# Exploring replacements in a nanobody against a DUF4367 protein

A leucine near the start of the target chain offers a binder both a hydrophobic side chain to cover and a strand backbone to pair with. It belongs to a DUF4367 domain-containing protein from Qingrenia yutianensis. All structures and binding outcomes here are computed, not measured.

Target sequence: MQIPNPLVEYKTVDEAKNTLSFDAPVPTFVPDGYKIDYVGTIAGETLQIFYKNGKNEIVFRAAKGSDDISGDYNVYKNTKTVSVNGTDAKYRENVETSGAVWTKDGLTFSVYADTVISEKDASDIIASVK

Starting nanobody: QVQLQESGGGLVQAGGSLRLSCAVSGSISSASTLGWYRQAPGKQREFVASITGSFLKSYRDSVKGRFTISRDNAKNTVYLQMNSLKPEDTAVYYCNALNWVPAGSDEPYLYWGQGTQVTVSS

Here is the predicted structure of the unmutated complex.
Amino acid sequence: MQIPNPLVEYKTVDEAKNTLSFDAPVPTFVPDGYKIDYVGTIAGETLQIFYKNGKNEIVFRAAKGSDDISGDYNVYKNTKTVSVNGTDAKYRENVETSGAVWTKDGLTFSVYADTVISEKDASDIIASVK
Amino acid sequence: QVQLQESGGGLVQAGGSLRLSCAVSGSISSASTLGWYRQAPGKQREFVASITGSFLKSYRDSVKGRFTISRDNAKNTVYLQMNSLKPEDTAVYYCNALNWVPAGSDEPYLYWGQGTQVTVSS
């Protein structure tokens, strides 16, 4: 059985955005030392940007709709709602990972890290998505 | 050329545990998605678990809390720890890989292993 889930890498964020049926806002802030490592689309519908700082990763996703698209099913010790510029985001963390999901203007977003990046860094990333 | 080889399957009593391994040979991106699917006789292959990058994990609802996927990028290996096994988990388990490909490339992006049998007796 084949169920293709094509992952297509692009050279730039703009190239990836141009393939989507919506204008995907993207982060303009990431914590110090993180740089774009990969940018691409999932099934031509979801924008995904990987940022790396040495061994550590941050993954951002954007798509149409309101579903949780993070691909994250980790078990979290701490969860809370954080309000960023009038948008509520669900922030969550455990010992090893942290992230947030939110919706705005018919789009759904996630940002997740393989470290605990703090509630403040998560909020700053969310506020920077334009 | 990417090849996937599963191991660790076998016979186990209900409530028992198994750990599956999938060795990946060849070049695969650290940002790729590796996963496990399973297929029982006469049924469609179904998603079990996946890991994207080093940490983004996803599970089929019926295995959440019992199965854990993990990835060792240094060894190019993905694992599936299966606890509290039930007869309904009996299947051939397949490792798969979804690798990023450059736009316009005709390189393969989807790879499957040969499968390993897991049998859970009641």

Numbering is sequential along each chain, not an antibody scheme. The nanobody's CDR3 loop lies along that leucine, Leu7, and its neighbours. CDR1 meets target Tyr38, Phe50 and Lys52, while CDR2 reaches target Glu57, Tyr73 and Tyr112. Each trial modifies the parent sequence, meaning the best design so far, and is compared with it.

## Trial 1: F55R/L110V

After F55R/L110V, the predicted affinity is lower. In the parent sequence, CDR2's Phe55 rests against target Val59, Thr97 and Tyr112 through Asp114, while CDR3's Leu110 makes no stable contact. The variant cannot be placed confidently on the target. Lost aromatic packing may contribute, but the two replacements cannot be separated.

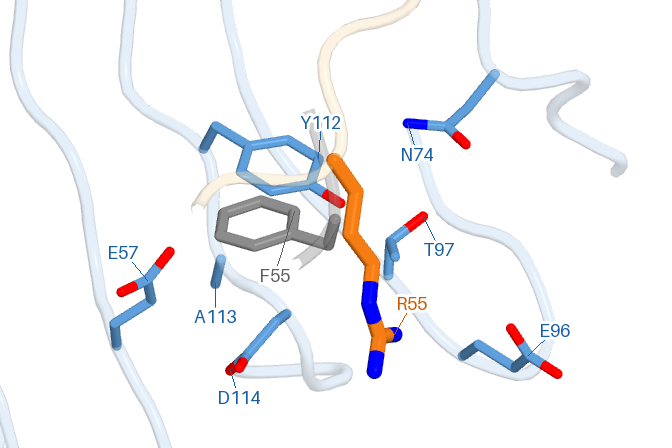
F55R, with the old side chain in gray, the new one in orange, and target residues including Glu96, Thr97 and Tyr112 in blue. Here and below, any dashes link polar atoms that lie close in one sampled model; the discussion ignores those that don't recur across predictions.

## Trial 2: F55Y

With F55Y alone, the nanobody is predicted to bind more weakly than the parent sequence. Tyrosine keeps the ring and adds only a hydroxyl, yet no reliable pose emerges. The space around the ring may not accommodate a polar group held rigidly at its tip.

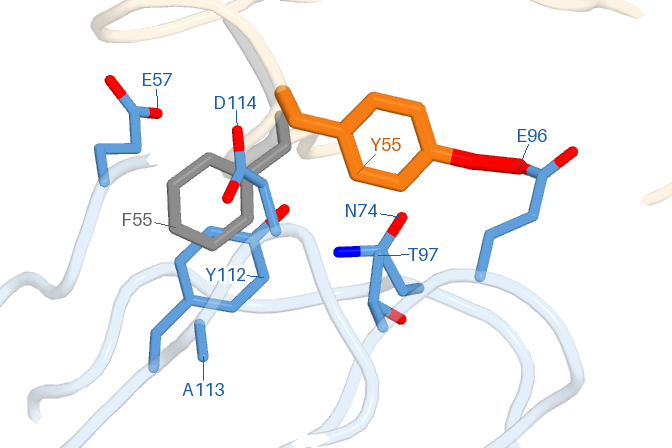
F55Y beside target Glu57, Thr97, Tyr112 and Asp114.

## Trial 3: L110I

If L110I is applied, binding is expected to stay flat. Neither isomer holds a contact with the target, which probably explains the indifference. Elsewhere, the backbone of binder Asn99 gains a hydrogen bond to target Asn5, and binder Tyr109 leaves target Pro6. The replacement is not kept.

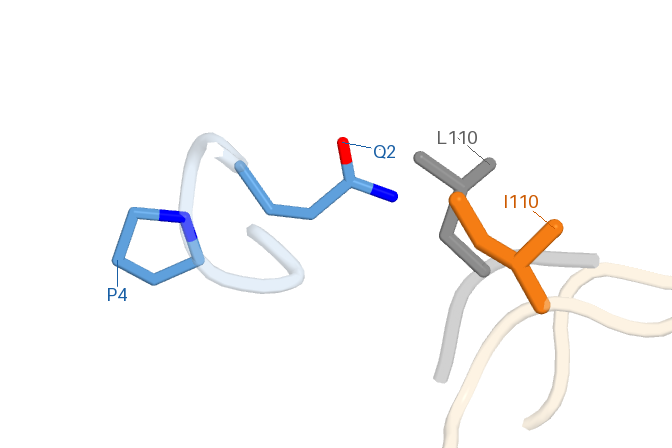
L110I with target Gln2 and Pro4.

## Trial 4: L56H/Y59I/N99M

Against the parent sequence, L56H/Y59I/N99M loses on predicted affinity. CDR2's Leu56 originally nestles against target Val59, Asp72 and Tyr112, whereas binder Tyr59 and Asn99 have little or no contact. A polar ring may suit the leucine's place poorly, though with several changes and an uncertain pose this is conjecture.

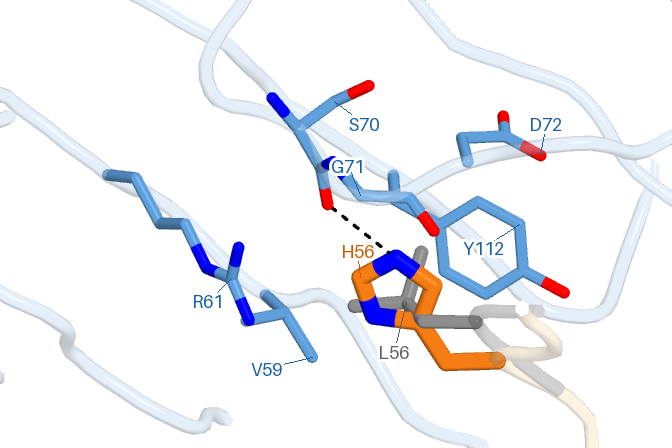
L56H among target Val59, Arg61, Asp72 and Tyr112.

## Trial 5: F55Y/Y109I

The computed verdict on F55Y/Y109I is that binding worsens. Besides altering Phe55, this removes the CDR3 ring that lies against target Pro4, Asn5 and Pro6. No dependable pose results. Since F55Y is unfavorable alone, the effect of Y109I remains unknown.

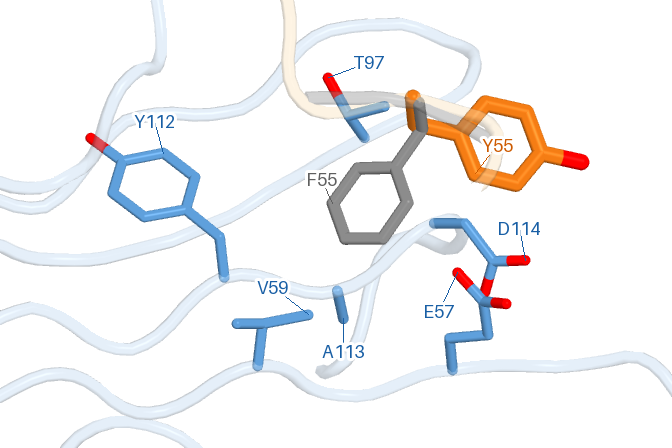
F55Y, laid onto the earlier design's pose, near target Val59, Thr97 and Tyr112.

## Trial 6: Y59P

The Y59P variant outperforms the parent sequence in modelled binding. Tyr59 in CDR2 has no lasting target contact, but proline there packs against target Tyr73. Binder Ser58 also gains a hydrogen bond to the backbone of target Gly71, and framework residues Tyr37 and Phe47 of the nanobody reach target Gln2, while binder Trp100 loses target Thr41.

Proline restricts its own backbone, so it may hold this end of CDR2 in a shape that suits the target loop. Y59P is carried forward.

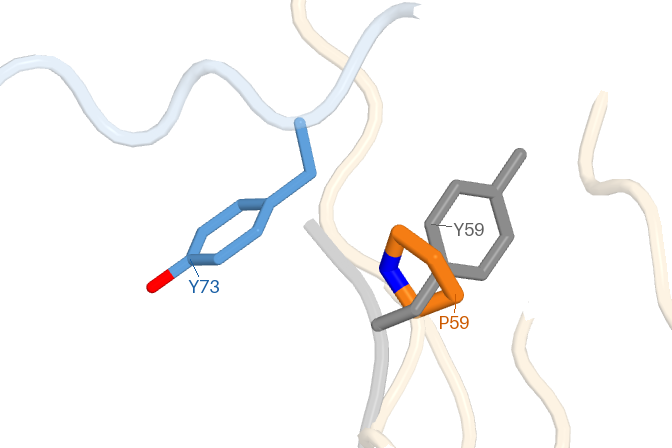
Y59P next to target Tyr73.

## Trial 7: T33I/W100R/V101N

After T33I/W100R/V101N, the predicted affinity is much higher. In CDR1, Thr33 only grazes target Leu7, whereas the more hydrophobic isoleucine settles against it. In CDR3, Arg100 gives up some of tryptophan's broad packing but stays on target Leu7 and Tyr38 and forms a salt bridge with Glu9. Binder Asn101 preserves valine's backbone pairing with target Leu7 and Glu9, adding packing and a hydrogen bond at Asn5.

Nearby, binder Ser29 releases target Tyr38 as binder Ser30 picks up target Phe50 and Glu57. Covering a hydrophobic residue while pairing its polar neighbours plausibly explains the gain, although no replacement can be credited individually. All three enter the parent sequence.

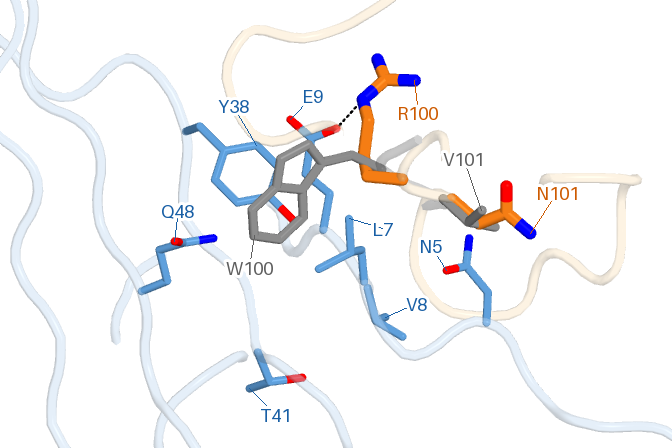
W100R/V101N with target Asn5, Leu7, Glu9 and Tyr38.

## Trial 8: S58K

Carrying S58K, the nanobody is predicted to bind far more weakly than the parent sequence. Lysine still leans on target Tyr73 but lacks serine's hydrogen bond to the Gly71 backbone. Binder Phe55 also loses its backbone bond to target Asn74, and binder Leu98 leaves target Pro6 and Leu7. New framework contacts at the target's N-terminus apparently do not compensate in this sequence.

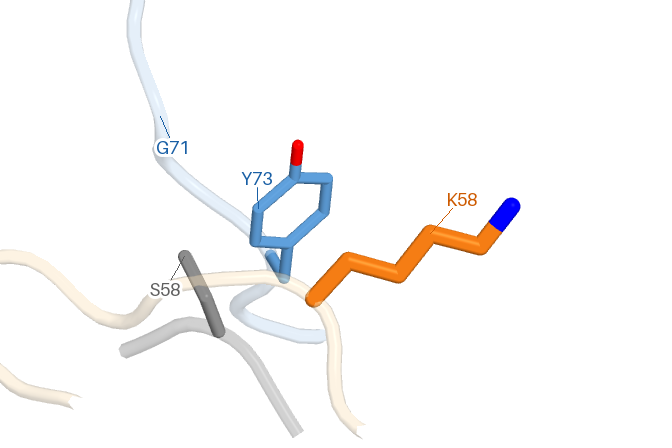
S58K beside target Gly71 and Tyr73.

## Trial 9: T52V/F55K/S58K

If T52V/F55K/S58K is applied, binding is expected to fall sharply. All three sit in CDR2. Thr52, which lightly brushes target Gln48, Phe50 and Arg61, loses its hydroxyl, while lysines replace the Phe55 ring and the hydrogen-bonding Ser58. Without a trustworthy pose, this trial alone cannot identify the cause.

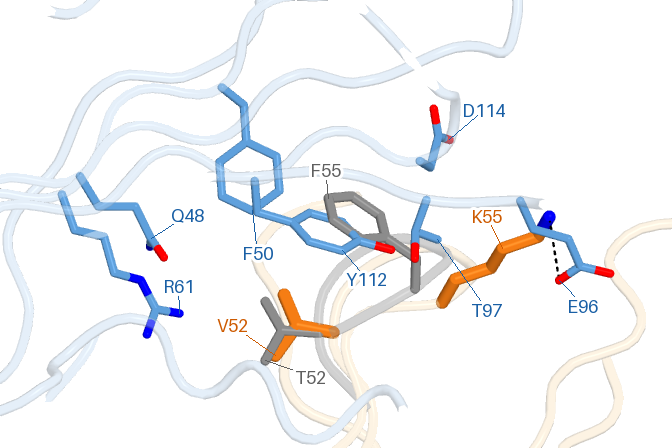
T52V/F55K with target Gln48, Phe50, Arg61, Glu96 and Tyr112.

## Trial 10: A31Y/S32I/S54K

Against the parent sequence, A31Y/S32I/S54K loses heavily on predicted affinity. In CDR1, Ala31 fits against target Tyr38 and Phe50, and Ser32 of the same loop skims target Leu7. CDR2's Ser54 hydrogen-bonds to target Glu57 and Asp114. Each replacement is bulkier, so crowding is a reasonable guess, but the variant's placement is unresolved.

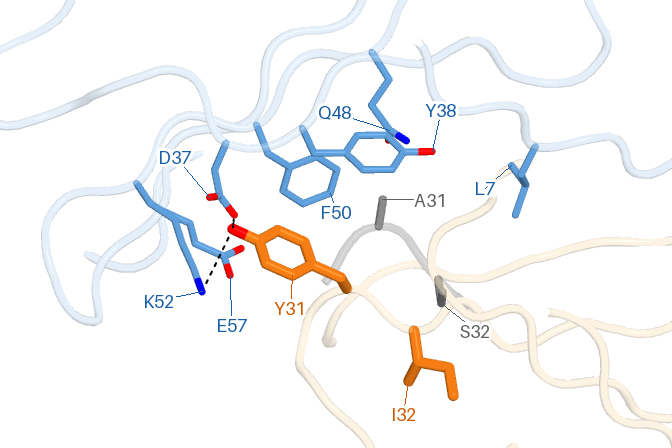
A31Y/S32I near target Leu7, Tyr38, Phe50 and Lys52.

## Trial 11: A103T

For A103T, the computed verdict is weaker binding. Alanine and threonine at this CDR3 position both pair with the backbone of target Glu9 and touch Tyr10. The contacts do not explain the loss.

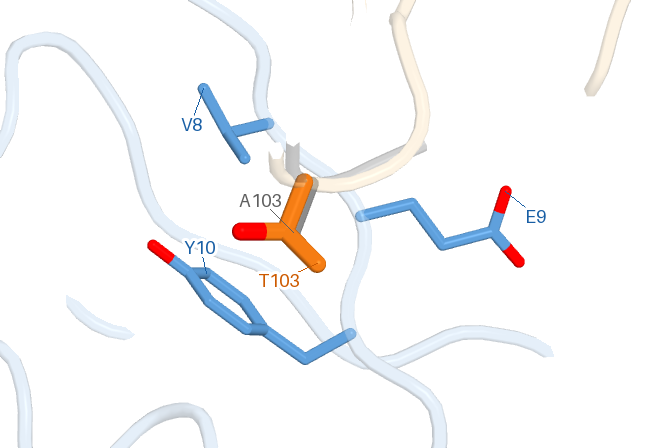
A103T alongside target Val8, Glu9 and Tyr10.

## Trial 12: F55K/S58K

The F55K/S58K variant surpasses the parent sequence in modelled binding. Lys55 covers less of the target than phenylalanine does, but forms a salt bridge with target Glu96 and a hydrogen bond to the Asp114 backbone. Its own backbone bonds to target Asn74 and Tyr112. Binder Lys58 again touches target Tyr73 without bonding to Gly71. Both replacements are carried forward.

Earlier variants of the same parent sequence now become informative. This one differs from trial 8 only by F55K, so that replacement reverses the predicted loss. Lysine's flexible chain may position its charge in a way that arginine's larger head cannot, although arginine was tried in a different background. Trial 9 differs from this variant only by T52V, which implicates valine in that large drop.

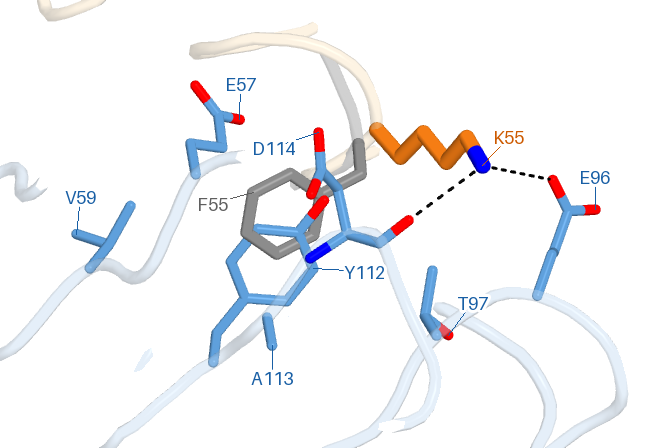
F55K among target Glu96, Thr97, Tyr112 and Asp114.

## Trial 13: K57N/L98R/P102Y

After K57N/L98R/P102Y, the predicted affinity is much lower. Beforehand, binder Lys57 pairs backbones with target Tyr73, binder Leu98 covers target Pro6 and Leu7, and binder Pro102 has only marginal contact. Putting a charge on the hydrophobic patch could be costly, but no secure pose or single replacement confirms it.

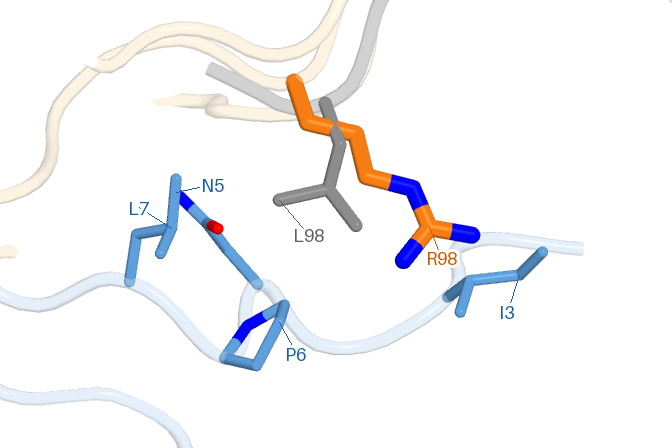
L98R with target Ile3, Asn5, Pro6 and Leu7.

## Trial 14: L56I/K57S

With L56I/K57S, the nanobody is predicted to bind much more weakly than the parent sequence. Leu56 normally sits against target Asp72 and Tyr112, beside the backbone pairing made by binder Lys57. Isoleucine branches closer to the backbone and might disturb both interactions. The new pose is uncertain, however, and serine may share the responsibility.

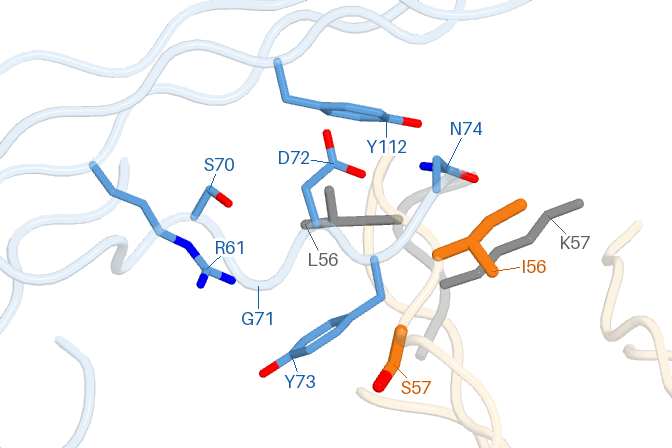
L56I/K57S, superimposed on the earlier design's pose, with target Asp72, Tyr73 and Tyr112.

## Trial 15: S30G/G53S/L56D

If S30G/G53S/L56D is applied, binding is expected to drop steeply. Ser30 loses the side chain at its contact with target Phe50 and Lys52, binder Gly53 acquires one, and binder position 56 becomes acidic beside target Asp72. Charge repulsion is one possible cause among several, and the variant has no convincing placement.

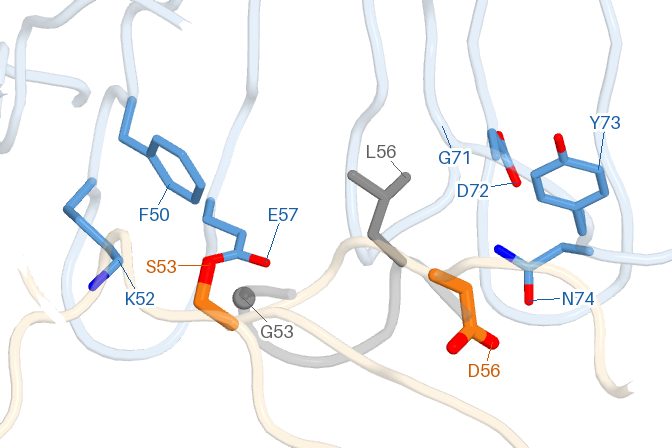
G53S/L56D, overlaid on the earlier design's pose, near target Phe50, Glu57 and Asp72.

## Trial 16: L56A

Against the parent sequence, L56A loses by a wide margin on predicted affinity. Alanine pairs backbones with target Tyr73 but lacks leucine's packing on Asp72 and Tyr112. Neighbouring binder Lys55 loses its salt bridge to target Glu96 and ends up near the like-charged target Arg61. This suggests that leucine both fills space and helps orient CDR2.

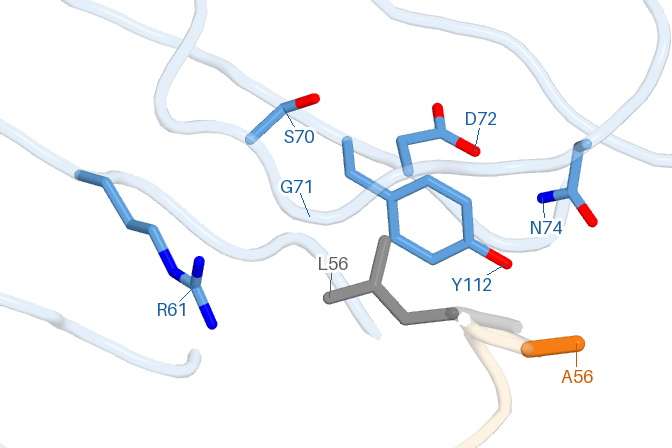
L56A amid target Arg61, Asp72, Asn74 and Tyr112.

## Trial 17: G53S

The computed verdict on G53S alone is greatly weakened binding. Gly53 makes only glancing contact with target Phe50 and Glu57, yet the serine variant finds no reliable pose. There may be no room for a side chain, or CDR2 may need backbone angles that favor glycine.

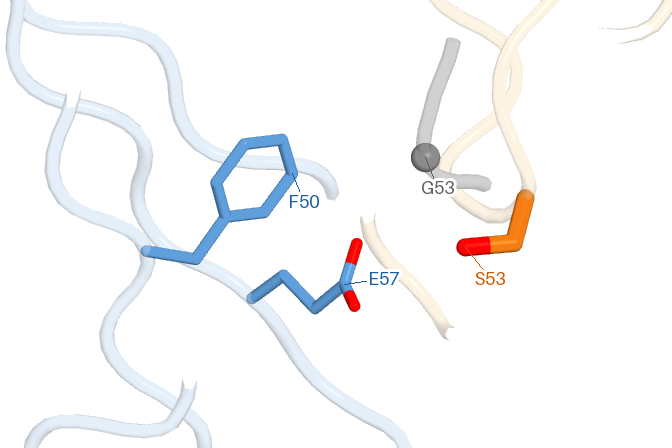
G53S beside target Phe50 and Glu57.

## Trial 18: G53K/P102A/Y109W

The G53K/P102A/Y109W variant falls far short of the parent sequence in modelled binding. Tyr109 hydrogen-bonds to the backbone of target Ile3 and rests on Pro4 and Asn5, an arrangement the larger tryptophan may not reproduce. Binder Pro102 is peripheral. The pose is unresolved, and although trial 17 makes the loss of Gly53 a likely contributor, G53K is not isolated.

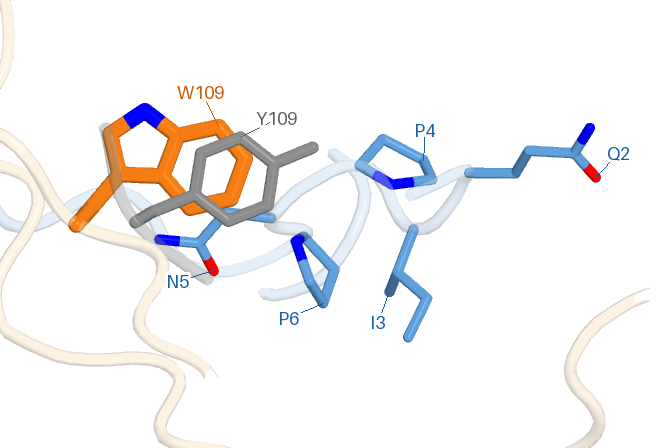
Y109W with target Gln2 through Pro6.

## The resulting design

The best design is that of trial 12, which carries T33I/F55K/S58K/Y59P/W100R/V101N. It is predicted to bind far more strongly than the starting nanobody, with a confidently modelled interface.

Final sequence: QVQLQESGGGLVQAGGSLRLSCAVSGSISSASILGWYRQAPGKQREFVASITGSKLKKPRDSVKGRFTISRDNAKNTVYLQMNSLKPEDTAVYYCNALNRNPAGSDEPYLYWGQGTQVTVSS

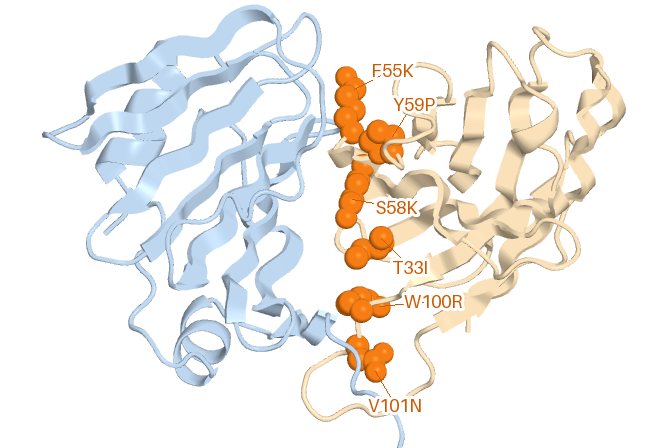
The whole final complex, with the target pale blue, the binder pale orange and side chains that differ from the start as orange spheres.

## What this target wants from a binder

Along the target's N-terminal stretch, the predictions favor hydrophobic cover for Pro6 and Leu7, supplied by binder Ile33 and Leu98, and backbone pairing through binder positions 101 and 103, with alanine preferred to threonine at 103. Binder Arg100 and Asn101, favored as a group with Ile33, provide partners for target Glu9 and Asn5. Binder Tyr109 adds an aromatic ring against target Pro4.

In CDR2, the predictions favor Lys55 reaching target Glu96, Leu56 filling the space by target Asp72 and Tyr112, and the backbone of binder position 57 pairing with target Tyr73. Proline is favored at binder position 59, perhaps for loop shape, since its direct contact does not persist in the final model. Binder Lys58 is supported only alongside Lys55.

Around target Phe50 and Glu57, the models favor keeping the binder's small residues: Ser30, Ala31, Thr52, Gly53 and Ser54, with the clearest evidence at 52 and 53. They argue against valine at binder position 52, a side chain at 53, tyrosine at 55 and trimming Leu56. Even a residue that scarcely meets this target can be costly to replace.